# Fitting a minibinder to a Gordonia DUF5642 protein

An isoleucine sits on a loop of the DUF5642 domain-containing protein from Gordonia, right beside an aspartate, offering a binder a greasy knob with a negative charge next door. The 78-residue minibinder examined here laid its fourth helix against that loop and the nearby strands. All effects on binding described below come from a model that predicts structures, and neither the structures nor the outcomes were measured in a laboratory.

Target sequence: MASRAIRTSGAMVSAAAVLALAVGCSDADAVSPEQQRAVDVTLTQADLPAGFHAAKLGKDELQQMTDQLVDSTKKAQVTPANCVAPGAMVKKIDTATVGVMAATNAEVAVSESVQFADDVDGGVDLRTARREVTGDCGTVHVAVTAGPVKGSDIDVTYSVLDLPRGRADDVLVVESRSRTVNGSKSGSMDLLVGNALVDGYLVTVQMSPIDGSGGLDRAAFADVFAKAVAKAAK

Starting binder: GVDLERIRKNPEFKEVAESLNKENKKLLEMYLQRVEEEHKDEILSEEEQEELVQRAIADYMFMKAVGYRLETVFWLDN

The predicted pose of the binder on its target:
């Protein structure tokens, strides 16, 4: 069985940025020690930098917000064809088995997820994920061909940031800059996504702006990411 | 219990809540009912009441960030 980790790692890098916002309940009967640890090592209010406040959105509020996103991404054509589409699909996250945190300050929203890597379909391979956001795939075009936003053209450019590993076994930190055009309308969005493999756990931190009046805060991102890695390594 | 009027009257919360789409009124009522239910049997200090205001602001700021991403990337109507 070749490269199971490659397929999932690529999807995890892109999808993790969006999926950290989606929360759902599982009917699972038991939580393994590894899953309980994923929940236990996720950042809390006490861990956050000054000015950040942890959000506690309920699953129903998050589900309503994310349903619109899922419907909008059903069909797209990616160029170059060998590149992975940027993740816009939301996966349900079981908060009993995956640690999830969301927080904001006046300018940015951050989120974190922590998952036991063996629970990730196809495994985790950040080397493969790195190739999916560099080289010929460092800039991708997405043409949406069906659904509510049919006719949207999205250009995404990735930049890999060189942040310290700390105690992580591997890290991949990516800034994505997207520009969307649909008829006469246009918009742009910058996003930071950090992934770390820490003692068999996938730690993901995402930052996005609150609205169009602010940008990203790389120093705050680096601080939250370093804290997330350090807490997961304990 | 929660002092819901402290949340409702907070200027920062009102501003962010009003910036959300037209389903905002339903979400606000659901949100406040959940917060009230979660703390109905608790005696909350002044500090704890203020922490709930800050959490409410953070919850709605996060919803605003998600909505901004949806509107900017996908041009979805409210």

The isoleucine is target I210, and its neighbor is D211. Elsewhere, the binder met a target loop running from H53 to G58 and the helix that follows it. Every mutation was made in the binder, and each variant was compared with the best design so far.

## Q54L

Q54L, in helix 4, ranked far lower than the starting design. The glutamine had rested against target H53, whereas the leucine variant could not be placed reliably. Losing a polar amide beside the histidine may have mattered, but that contact hardly explains so large a drop.

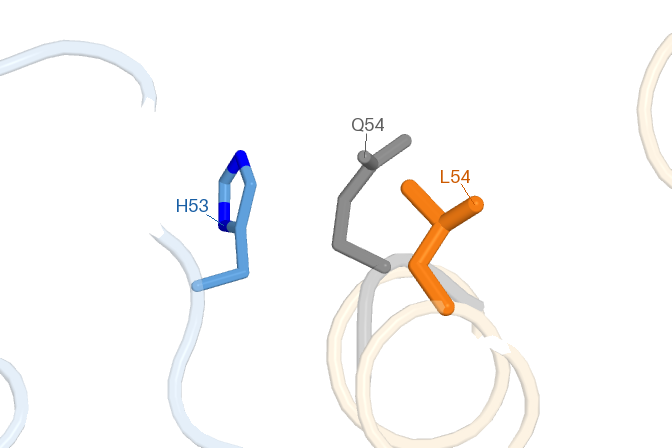
Q54L near target H53, overlaid on the earlier pose, with the old side chain gray, the new one orange and target residues blue. The close-ups each come from a single predicted structure, whose polar contacts are dashed; only those that persist from model to model count as bonds in the text.

## A65M and L70N

Together, A65M and L70N were predicted to weaken binding greatly. Binder A65 had touched target I210, and binder L70 had touched target L69. No dependable arrangement emerged for the variant. Methionine may have crowded the first site, or asparagine may have been too polar for the second.

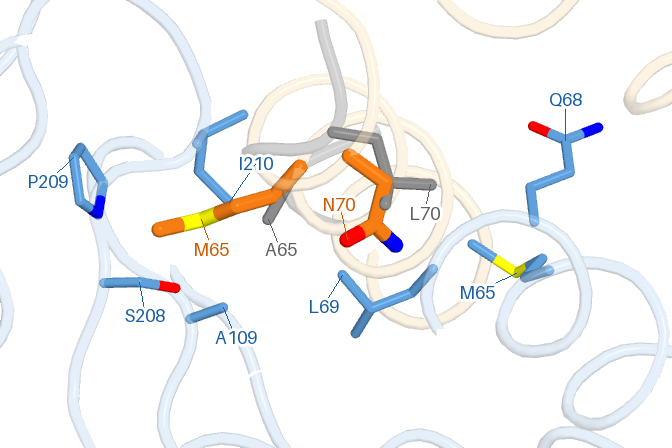
A65M and L70N overlaid on the earlier pose, near target Q68, L69 and I210.

## F62W and L76R

The variant with F62W and L76R underperformed in silico. Binder F62 had nestled among target L57, A102, T104, A109 and S111, while binder L76 met target S72. The new binding geometry was uncertain, so neither the larger ring nor the added charge could be singled out.

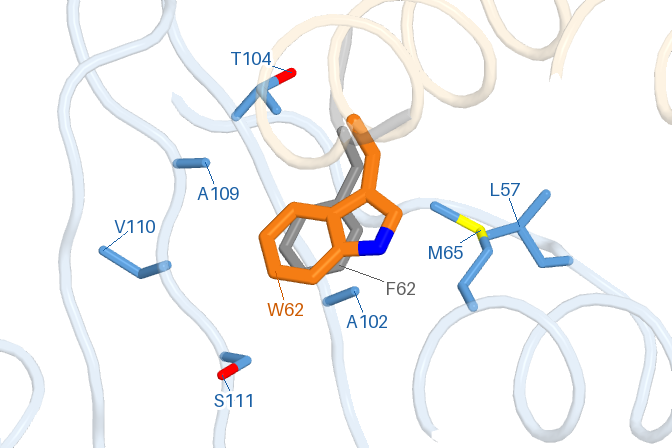
F62W among target L57, M65, A102, T104 and A109.

## A65S

On its own, A65S was computed to be highly unfavorable. The alanine had lain against target I210, and with serine the model found no convincing placement. Serine adds only a hydroxyl, which suggests that this spot poorly tolerates burying a polar group.

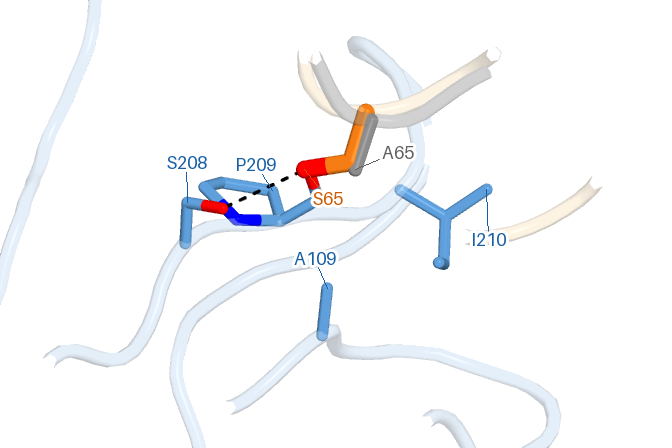
A65S beside target A109, S208, P209 and I210.

## F62N and M63F

Combining F62N with M63F gave a variant predicted to bind much worse. Both original residues had touched target L57, with binder M63 also reaching target M65. The new complex was too uncertain to read. Removing the ring from the largely nonpolar pocket around position 62 is a plausible cause, though added bulk at 63 could have contributed. The starting design remained the best so far.

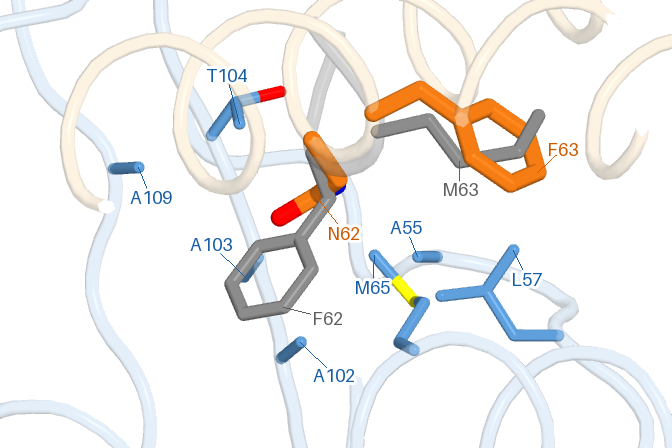
F62N and M63F with target L57, M65, A102 and T104.

## R55Q

R55Q outperformed the starting design by a wide margin in silico. The arginine had pressed against target K56, putting positive charges close together. Neutral glutamine kept that packing and added a hydrogen bond to the backbone of target A54. Relief from repulsion, along with the new bond, probably explains the gain. R55Q was carried forward.

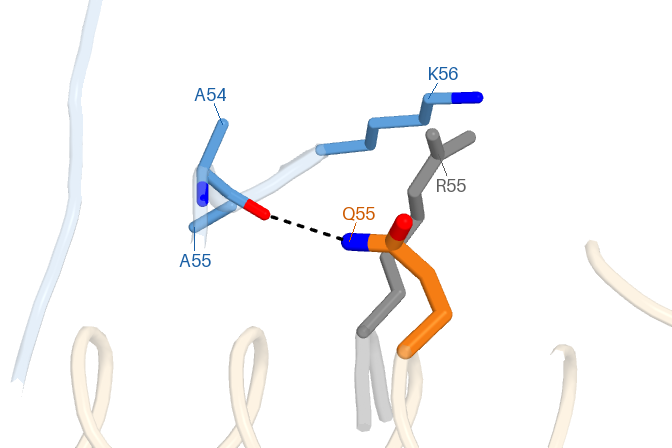
R55Q beside target A54, A55 and K56.

## D59A and W75L

Adding D59A and W75L was predicted to strengthen binding. Binder D59 had hydrogen-bonded to the backbone of target K56, whereas alanine only grazed target A55 and L57. Meanwhile, binder Y31 gained a hydrogen bond to the backbone of target A55, and binder Q55 lost its bond to target A54.

In the binder's tail, W75 had lain over target K185 through G187. Leucine kept K185 and S186 and also reached target T180 through N182, perhaps fitting these strands more closely. Either mutation could account for the gain, and both were kept.

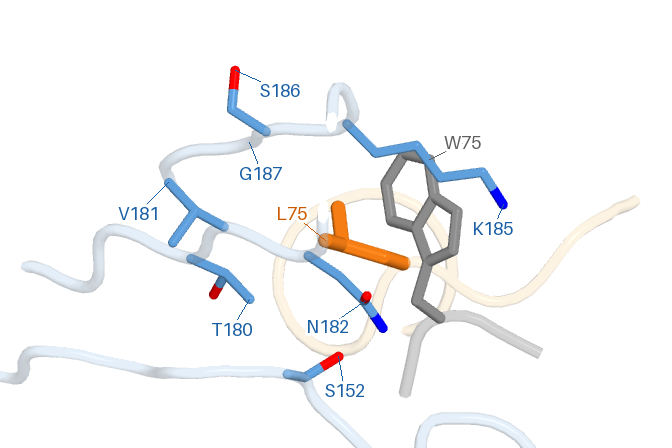
W75L against target T180, V181, N182, K185 and S186.

## Q55W and A58N

With Q55W and A58N, the design ranked far lower than the best so far. Tryptophan still touched target K56, and asparagine kept alanine's contacts with target H53 and A55 while adding a hydrogen bond to target T104. However, binder Y31 lost its hold on target A55 and L57. The larger side chains may have disturbed the fit along this loop.

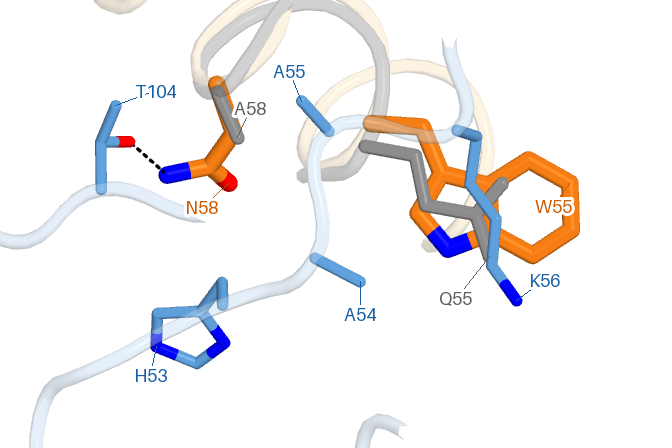
Q55W and A58N near target H53, A55, K56 and T104.

## A59E and F74V

The pairing of A59E and F74V was computed to be strongly unfavorable. Binder A59 had only brushed the target, but F74 had contacted target A16, L69, S72, T73 and I154. The variant had no trustworthy placement. Valine may have been too short for that patch, or glutamate too large and charged for position 59.

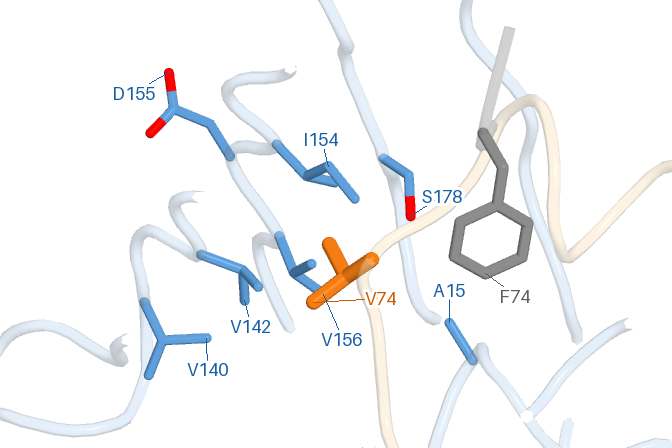
F74V overlaid on the earlier pose, with target A15, V142, I154 and S178.

## N24L and M61R

The design carrying N24L and M61R was predicted to bind better. In helix 3, N24 had lacked a steady partner, while leucine settled against target Q68. Arginine at 61 preserved methionine's contacts with target T104 and I210 and extended to N105 and A106. Hydrogen bonds also appeared from binder N21 to target Q68 and from binder R69 to target Q206, although binder M30 and R34 lost some packing. Broader coverage at either mutated position may have helped, and both mutations joined the best design so far.

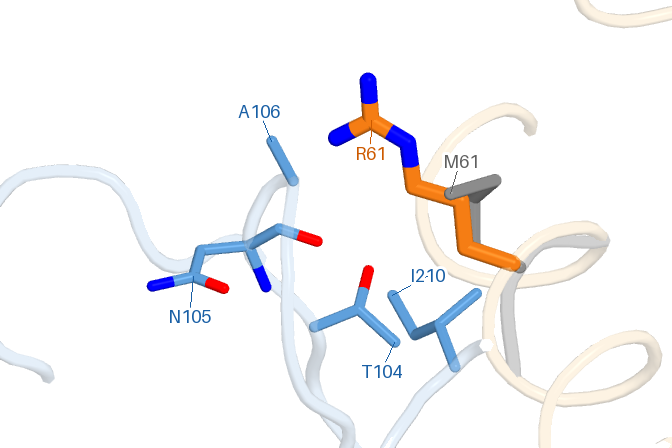
M61R alongside target T104, N105, A106 and I210.

## N21T and L75N

N21T with L75N ranked lower. Threonine lost the hydrogen bond to target Q68, and binder L24 also parted from that residue. Asparagine at 75 made no lasting contact where leucine had covered the strands around target T180 and K185. Either loss could explain the decline.

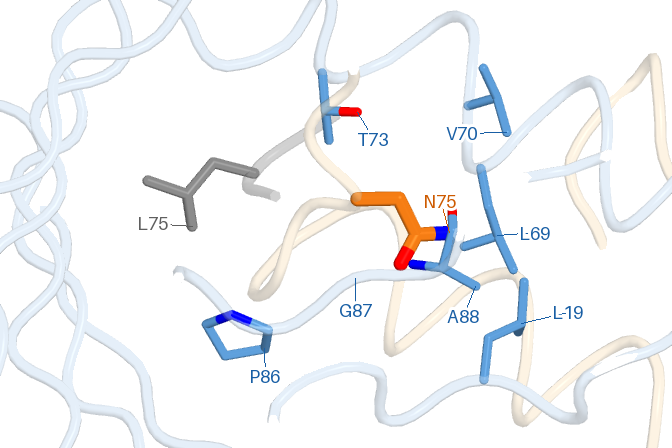
L75N with the old binder laid onto the new pose, near target L69, T73, P86 and A88.

## A58L and F62W

A58L plus F62W underperformed badly in silico. Leucine retained target H53 and A55, while tryptophan stayed in the pocket, trading target L19 and T104 for A103 and V110. Farther away, binder N21 and L24 let go of target Q68, and binder Y31 lost its hydrogen bond. Extra bulk may have shifted the binder enough to loosen those contacts.

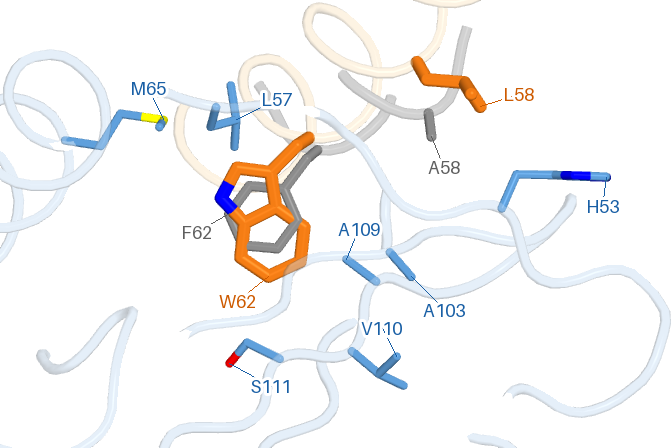
A58L and F62W among target H53, L57, M65, A103 and V110.

## K64R and F74L

K64R and F74L together were predicted to weaken binding. Despite keeping the positive charge, arginine lost lysine's salt bridge to target D211 and touched only I210. Leucine at 74 held on to target L69 but gave up A16, S72 and T73. Both mutations looked conservative, yet each shed contacts that may have mattered.

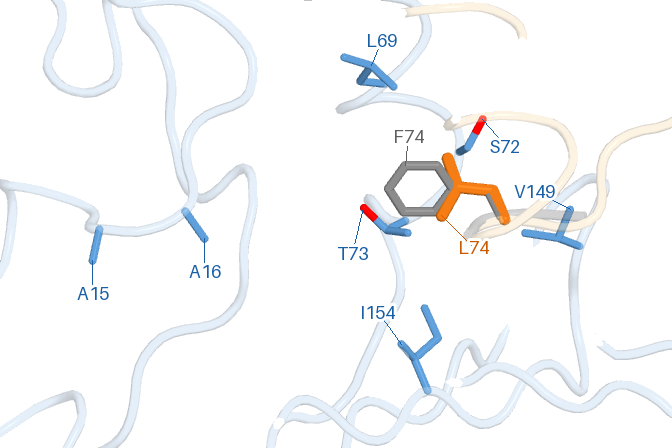
F74L near target A16, L69, S72 and T73.

## Y31F and Y68E

The combination of Y31F and Y68E was computed to be unfavorable. Lacking a hydroxyl, binder F31 touched target L57 and E61 but lost the hydrogen bond to target A55. Glutamate at 68 still bonded to the backbone of target G212, but it surrendered tyrosine's packing against target M189, P209 and I210 and brought a negative charge near D211. Binder K64 also lost its salt bridge. Repulsion and lost contacts could both have contributed.

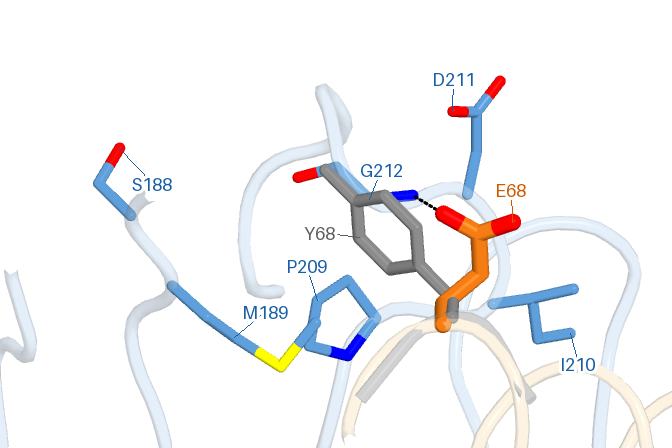
Y68E beside target M189, P209, I210, D211 and G212.

## L27F and V73L

The variant containing L27F and V73L was predicted to bind far worse. Binder L27 had spanned target E61, Q64 and M65. Phenylalanine instead met Q64 and Q68, possibly displacing binder N21 and L24, which both lost target Q68. Leucine at 73 kept valine's backbone hydrogen bond to target T180 but lost its packing against target S178 and M189.

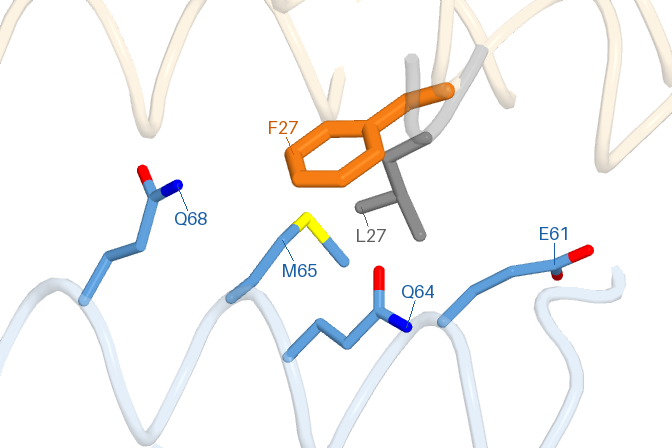
L27F against target E61, Q64, M65 and Q68.

## The resulting design

The best design overall carried N24L, R55Q, D59A, M61R and W75L. It ranked far higher than the start, and its interface was predicted with confidence.

Final binder: GVDLERIRKNPEFKEVAESLNKELKKLLEMYLQRVEEEHKDEILSEEEQEELVQQAIAAYRFMKAVGYRLETVFLLDN

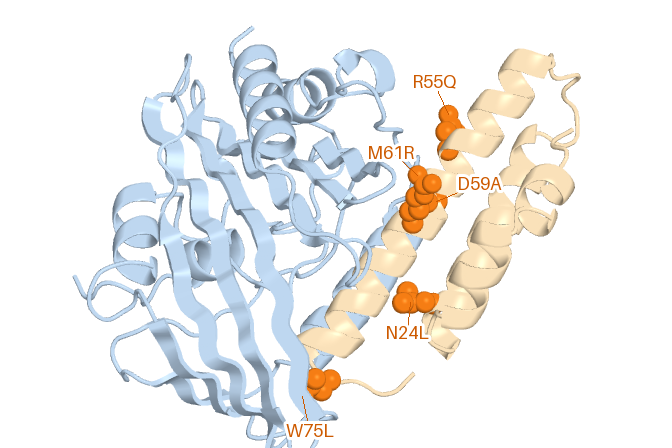
The final complex, with the target pale blue, the binder pale orange and side chains that differ from the start shown as orange spheres.

## What this target wants from a binder

The predictions favor a closely fitted helix 4, with phenylalanine at 62 between target L57 and the strands, alanine at 65 against target I210, and small residues at 58 and 59. Neutral glutamines at 54 and 55 suit target H53 and K56. Binder R61, K64 and Y68 gather around target I210, with the lysine pairing with target D211.

Around that core, the favored design uses N21 and L24 to hold target Q68, L27 to lie along the same target helix, and Y31 to bond to the target's backbone. Toward the binder's tail, it places nonpolar V73, F74 and L75 against the target.

The predictions argue most directly against arginine at 55, leucine at 54 and serine at 65, since single mutations tested those positions. Paired mutations suggest, less firmly, avoiding extra bulk at 27, 58 and 62, acidic residues at 59 and 68, a smaller side chain at 74, and asparagine in place of leucine at 70 or 75.